The target was a bacterial HIT domain-containing protein.

Target sequence: MNDCPFCWIAAGHLSAHHVLQDEHTLAFLDIRPATPGHTLVIPRTHARDLWDITQERHGQVAAMVHRVAALLKAALAPEGLNVRHNTGRAAGQDVPHYHVHVVPRRTGDGLRPGWTPPPAPPQELEQVLARITQAR

Starting nanobody, numbered sequentially along its chain: EVQLVESGGGLVQPGRSLTLSCAASGSISDSDIMGWYRQAPGKQRELVAAIINDSTPYADSVKGRFTISRDNAKNSIYLQMNSLRPEDTALYYCARYEGYSMYKIYWGQGTQVTVSS

Predicted structure:
Amino acid sequence: MNDCPFCWIAAGHLSAHHVLQDEHTLAFLDIRPATPGHTLVIPRTHARDLWDITQERHGQVAAMVHRVAALLKAALAPEGLNVRHNTGRAAGQDVPHYHVHVVPRRTGDGLRPGWTPPPAPPQELEQVLARITQAR
Amino acid sequence: EVQLVESGGGLVQPGRSLTLSCAASGSISDSDIMGWYRQAPGKQRELVAAIINDSTPYADSVKGRFTISRDNAKNSIYLQMNSLRPEDTALYYCARYEGYSMYKIYWGQGTQVTVSS
């Protein structure tokens, strides 16, 4: 057994506060929630991050995120939701098991919205797009 | 900031038992993930046992012989190690996770367990 806590939860070896689950995915509360109802959605099968997860498993997680969002709306009546995944340490990934955060939001909840960057020059956008296009 | 202090290691003969203790600074709760890791010479640190709420997963190599427990009133976790084998010789570390993070784990200094005839 590896030391991934999400693998432990998926295998039933570690308890969690389950929100929803199906054959392929689990949804459970974060134990350090950003807001009440902050839910994590994972595939049962280990995949490190967005680059590692298969398209099929990714789709299964996305379907569960949609179900969790509907349930949180009905139960908690949040004003909004953030849905976020972080791939890699540079993006803030802290568990190397693909997971999506579903975070209920309200006006005045104290969370920062993140960056407000300036617009990019058109030439910069064109150059980046050309690089992306060549990798297709 | 969390500090963890392990104790209870020592030299024992095969087949004997030891109990390791880990005292944590500040209070612990059933929702905190805590555990025991070990590192034998020349090997990577490996999970031995973990505890959150009533769940206690174990490594296959120690299942049935080791028991992890928690006493929140004493801010402590324990590892009861029975039927010790030479292969259990290692430096044993207490660990506390910050949430589910595998990159913000608080470690103790370790306590040495040596199983030798």
């Amino acid at each position: 057994m590896n030391d991934c806590p999400f693998c432990w939860i998926a295998a039933g070896h570690l308890s969690a506060h389950h929100v929803l689950q199906d054959e392929h995915t689990l949804a459970f509360l974060d134990i350090r929630p950003a807001t009440p109802g902050h839910t994590l959605v994972i595939p049962r099968t280990h995949a490190r991050d967005l680059w590692d997860i298969t398209q099929e498993r990714h789709g299964q997680v996305a379907a569960m995120v949609h179900r969790v969002a509907a349930l949180l709306k009905a139960a908690l009546a949040p004003e909004g939701l953030n849905v976020r995944h972080n791939t890699g340490r540079a993006a803030g990934q802290d568990v190397p098991h693909y997971h999506v955060h579903v975070v209920p939001r309200r006006t005045g909840d104290g969370l920062r919205p993140g960056w407000t960057p300036p617009p990019a020059p058109p030439q910069e956008l064109e150059q980046v797009l050309a690089r992306i296009t060549q990798a297709r | 900031e969390v500090q963890l202090v392990e104790s209870g290691g020592g030299l024992v003969q095969p087949g004997r038992s030891l109990t390791l203790s880990c005292a944590a600074s500040g209070s612990i709760s059933d929702s905190d993930i805590m555990g025991w890791y070990r590192q034998a010479p020349g090997k990577q640190r490996e999970l031995v046992a973990a505890i959150i709420n009533d769940s206690t997963p174990y490594a296959d190599s120690v299942k049935g012989r080791f028991t992890i427990s928690r006493d929140n009133a004493k801010n402590s976790i324990y590892l009861q190690m029975n039927s010790l084998r030479p292969e259990d010789t290692a430096l044993y570390y207490c660990a506390r996770y910050e949430g589910y993070s595998m990159y913000k784990i608080y470690w103790g200094q370790g306590t040495q367990v040596t199983v030798s005839s």

All structures and binding effects described here were predicted, and none was measured.

The first candidate changed the binder's isoleucine 52 to leucine, in CDR2, and scored above the starting design. Both side chains lay against the target's Leu14, so the contacts alone did not explain the gain, though leucine's branching may have suited that nonpolar neighbour better. This candidate became the reference, the design to beat.

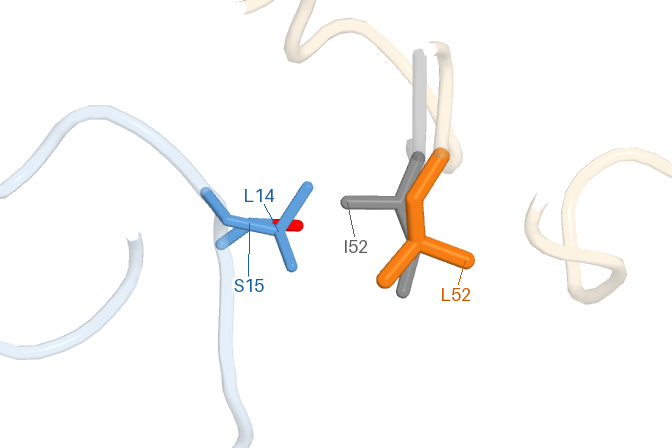
Isoleucine 52 to leucine, with the old side chain in gray, the new one in orange and the target's Leu14 and Ser15 in blue. Here and below, any dashes link polar atoms that lie close in one sampled model; some don't hold up in repeat predictions, and the text doesn't count them.

Changing tyrosine 100 to alanine, in CDR3, made the nanobody far less likely to bind, by the model. Tyr100 had nestled among the target's Phe6, Ile9, Phe28, Asp30, Ile31 and Leu40. A methyl group probably left this largely hydrophobic pocket unfilled, and the variant could not be placed reliably.

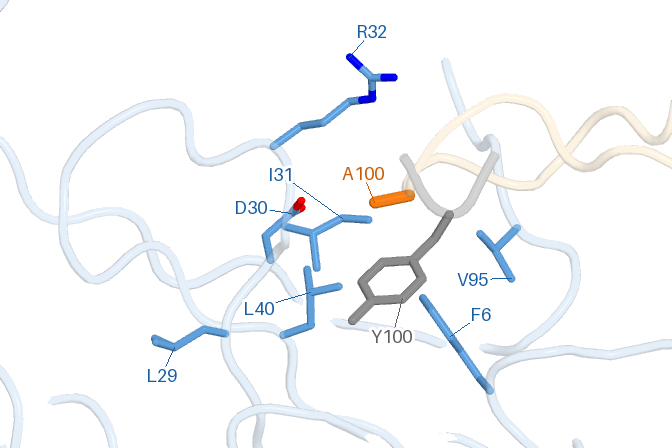
Tyrosine 100 to alanine, near the target's Phe6, Asp30, Ile31 and Leu40.

The neighbouring substitution, glycine 99 to alanine, scored below the reference. Gly99 had only grazed the target's Ile31 and Arg32, whereas alanine pressed against Arg32. That arginine lost its contact with the binder's Glu98 and lay close to the binder's Arg96, suggesting that the added methyl came at the price of repulsion between positive charges.

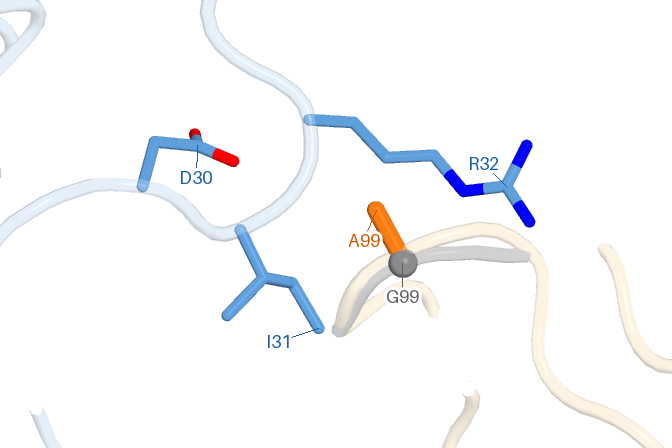
Glycine 99 to alanine, beside the target's Asp30, Ile31 and Arg32.

With tyrosine 103 to asparagine, also in CDR3, the modelled interface deteriorated sharply. The ring had rested on the target's Arg89, Gln93 and Asp94, and without it no dependable complex emerged. Although those neighbours are polar, a short amide probably could not replace the broad surface that tyrosine offered them.

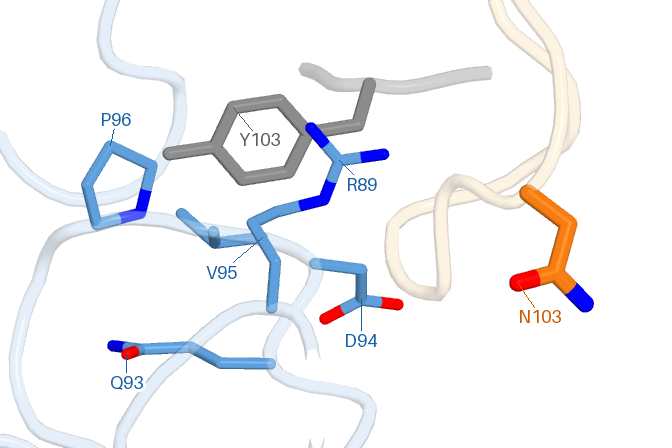
Tyrosine 103 to asparagine, laid onto the reference pose near the target's Arg89, Gln93 and Asp94.

Glycine 99 to leucine was expected to hurt greatly. Glycine's light touch on the target's Ile31 and Arg32 gave way to an uncertain binding position. As with alanine, the loop may have lacked room for a side chain, or needed a backbone shape that glycine adopts more easily.

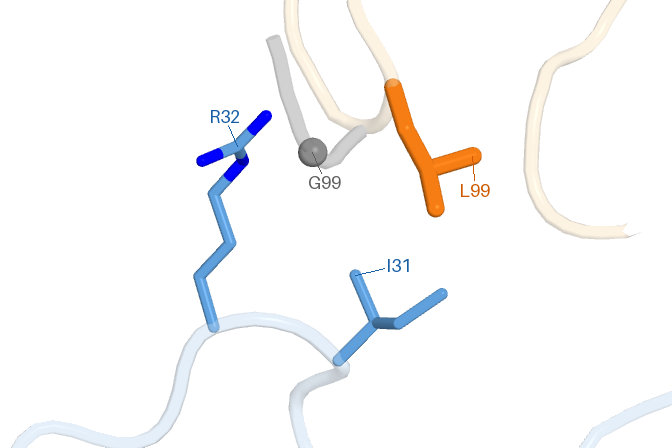
Glycine 99 to leucine, with the target's Ile31 and Arg32.

The next candidate paired leucine 52 to isoleucine with serine 55 to tyrosine in CDR2, and scored far below the reference. Both old residues had touched the target's Leu14, and Ser55 had hydrogen-bonded to the backbone of the target's Ser15. The new contacts could not be established. Because the starting design had accommodated Ile52, suspicion fell mainly on the bulky tyrosine, which would struggle to reproduce serine's close hydrogen bond.

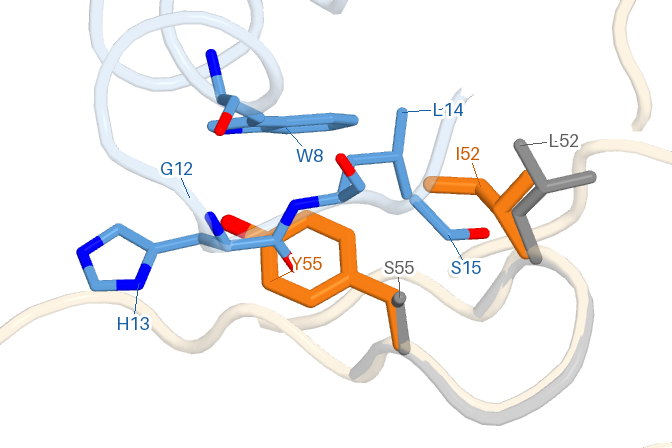
Leucine 52 to isoleucine and serine 55 to tyrosine, overlaid on the reference pose by the target's Trp8, Leu14 and Ser15.

Substituting tyrosine 100 to lysine made predicted binding much less likely. The model found no convincing arrangement to replace the ring's contacts around the target's Phe6, Phe28 and Leu40. Lysine has length, but burying its charge among nonpolar residues would probably be costly.

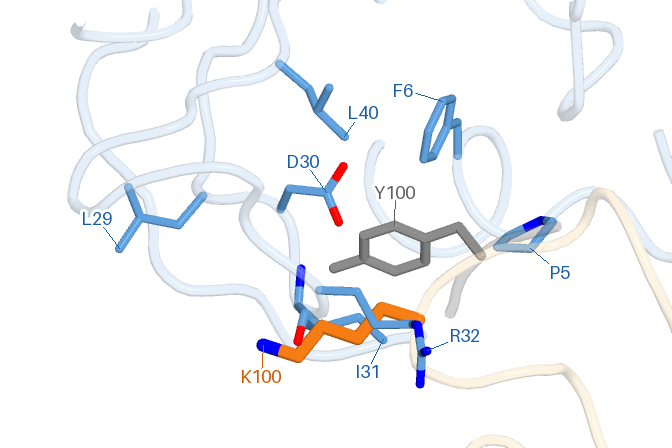
Tyrosine 100 to lysine, superimposed on the reference pose among the target's Phe6, Ile31 and Leu40.

Glycine 99 to glutamine scored far below the reference. Where glycine had skimmed the target's Ile31 and Arg32, glutamine yielded no trustworthy structure. A polar side chain thus fared poorly too, pointing to size or backbone geometry as the constraint.

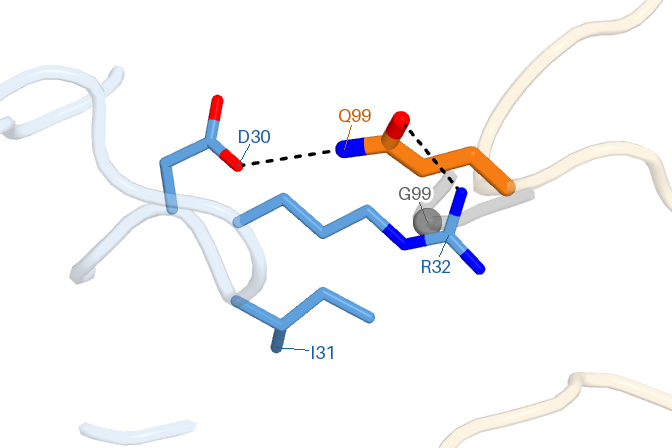
Glycine 99 to glutamine, next to the target's Asp30, Ile31 and Arg32.

Back in CDR2, leucine 52 to asparagine caused a large deterioration of the modelled interface. Leucine had leaned on the target's Leu14, while the variant's placement was unresolved. The two side chains are similar in shape, so the likely problem was a polar amide facing a neighbour that offered it no side-chain hydrogen bond.

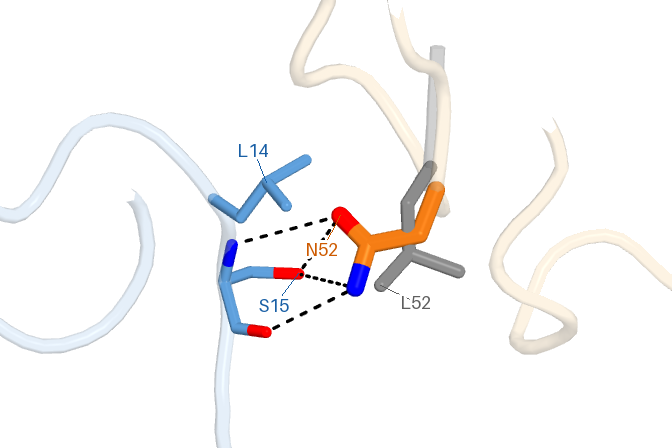
Leucine 52 to asparagine, alongside the target's Leu14 and Ser15.

Two CDR2 substitutions came together next, asparagine 53 to leucine and tyrosine 58 to phenylalanine, and the modelled interface improved. Asn53 had hydrogen-bonded to the target's Ser15, whereas Leu53 lay against both Ser15 and His17. The binder's Asp54 now supplied a hydrogen bond to Ser15, and its Ser55 gained packing there, so the loop appeared to add contact surface while keeping a polar partner for the serine. Position 58 made no lasting target contact before or after, but neither substitution was tested alone, so the credit could not be divided. Both joined Leu52 in the new reference.

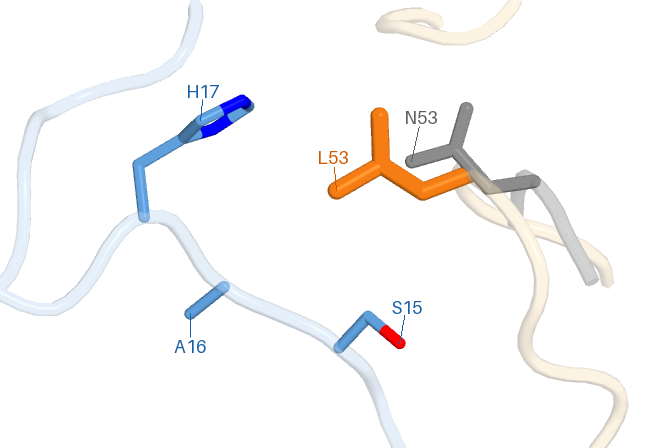
Asparagine 53 to leucine, with the target's Ser15, Ala16 and His17.

Tyrosine 100 to methionine was expected to hurt severely. The ring's contacts in the target's pocket, from Phe6 to Leu40, had no reliable counterpart in the variant. Methionine is nonpolar but slender and flexible, which suggested that hydrophobicity alone was insufficient.

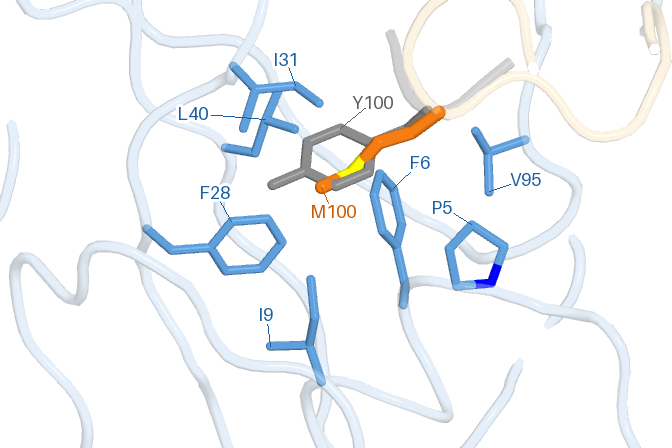
Tyrosine 100 to methionine, amid the target's Phe6, Ile9, Phe28 and Leu40.

A candidate carrying tyrosine 100 to valine scored far below the reference, and the model could not settle on how it bound. Short, branched valine presumably could not reach across the pocket to the target's Ile9, Phe28 and Leu40 as tyrosine had.

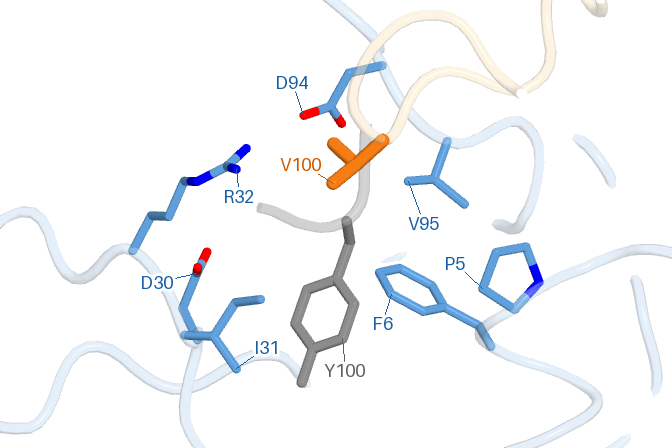
Tyrosine 100 to valine, near the target's Pro5, Phe6 and Ile31.

Combining tyrosine 100 to phenylalanine with tyrosine 103 to arginine left the nanobody less likely to bind, by the model. Phe100 kept most of the pocket contacts, exchanging the target's Asp30 for Pro5. Arg103 retained the target's Asp94 but lost Gln93 and Arg89, whose positive charge may have repelled it. Elsewhere, gains that included a salt bridge from the binder's Asp32 to the target's Arg32 came with lost packing by the binder's Ile33 and Leu53. The contacts made Arg103 the likelier cause, although the pairing left this unproven.

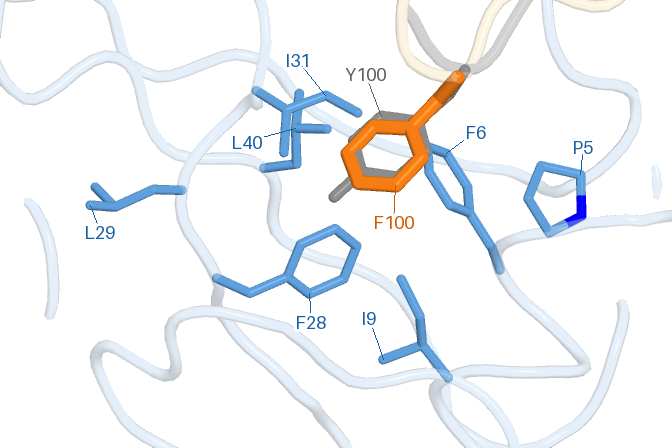
Tyrosine 100 to phenylalanine, among the target's Pro5, Phe6, Ile9, Phe28, Ile31 and Leu40.

In CDR1, isoleucine 33 to leucine was expected to help. Ile33 had touched the target's Ile31, while Leu33 met the target's Leu14 and the binder's Leu52 picked up Ile31. The binder's Leu53 and Tyr103 also reached the target's Ala16 and Pro96, respectively, though Tyr100 lost the target's Asp30. Moving a branch point apparently let neighbouring nonpolar side chains fit together better, and this candidate became the reference.

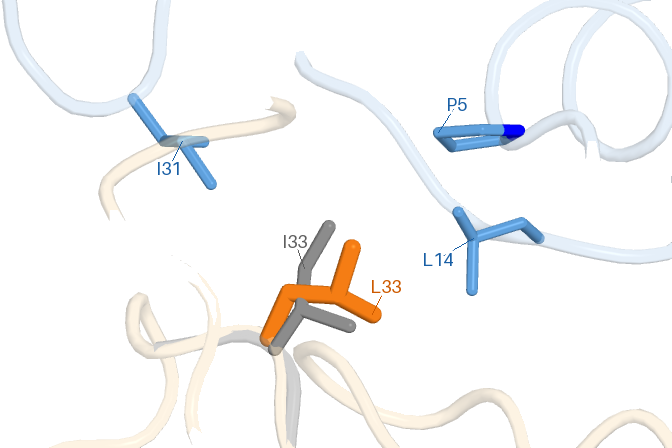
Isoleucine 33 to leucine, with the target's Pro5, Leu14 and Ile31.

When serine 31 to methionine in CDR1 accompanied glycine 99 to threonine in CDR3, the modelled interface deteriorated greatly. Both positions had barely reached the target, and now Met31 lay against its Ile31 and Thr99 against its Arg32. The binder's Asp32 gained a salt bridge and its Ser55 a hydrogen bond, but Leu52 lost the target's Ile31, and Leu53 lost the target's Ala16 and His17. New contacts in one place seemed to have disrupted packing in another. The other results at position 99 implicated threonine, without clearing methionine.

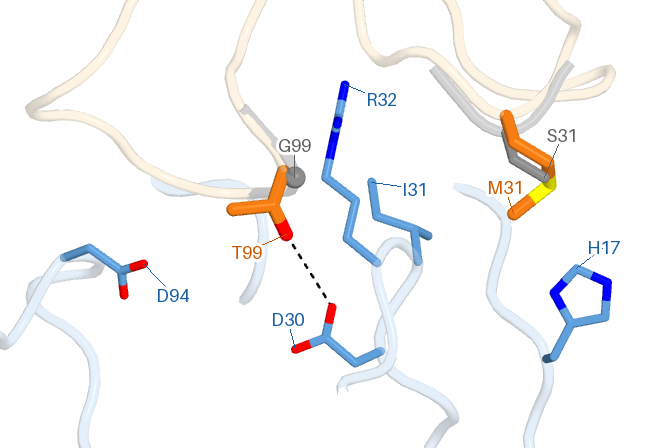
Serine 31 to methionine and glycine 99 to threonine, with the target's His17, Ile31 and Arg32.

The best design overall carried isoleucine 33 to leucine, isoleucine 52 to leucine, asparagine 53 to leucine and tyrosine 58 to phenylalanine. It scored far above the start, and its interface was predicted with confidence.

Final sequence: EVQLVESGGGLVQPGRSLTLSCAASGSISDSDLMGWYRQAPGKQRELVAAILLDSTPFADSVKGRFTISRDNAKNSIYLQMNSLRPEDTALYYCARYEGYSMYKIYWGQGTQVTVSS

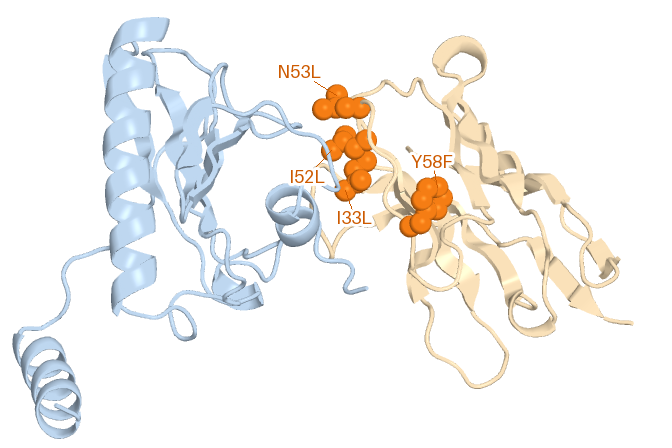
The whole final complex, with the target in pale blue, the binder in pale orange and the side chains that differ from the start as orange spheres.

Against this target, the predictions favored a binder with two tyrosines in CDR3: Tyr100 in the target's pocket of Phe6, Ile9, Phe28, Ile31 and Leu40, and Tyr103 across its Arg89, Gln93, Asp94 and Pro96. Small, aliphatic or charged replacements at 100 fared badly, as did asparagine at 103, while phenylalanine at 100 remained untested on its own. Position 99 was best left as glycine. The binder's Met102, with its backbone hydrogen bond to the target's Asp94, and its Leu47 and Ala50, against the target's Trp8, also belonged to the interface but were never varied.

Along the target's stretch from Leu14 to His17, the predictions favored leucines at binder positions 33, 52 and 53, the last tested only alongside Phe58, with Asp54 and a small Ser55 hydrogen-bonding to the target's Ser15. They argued against a polar residue at 52, probably against bulk at 55, and against adding contacts at the expense of this packing.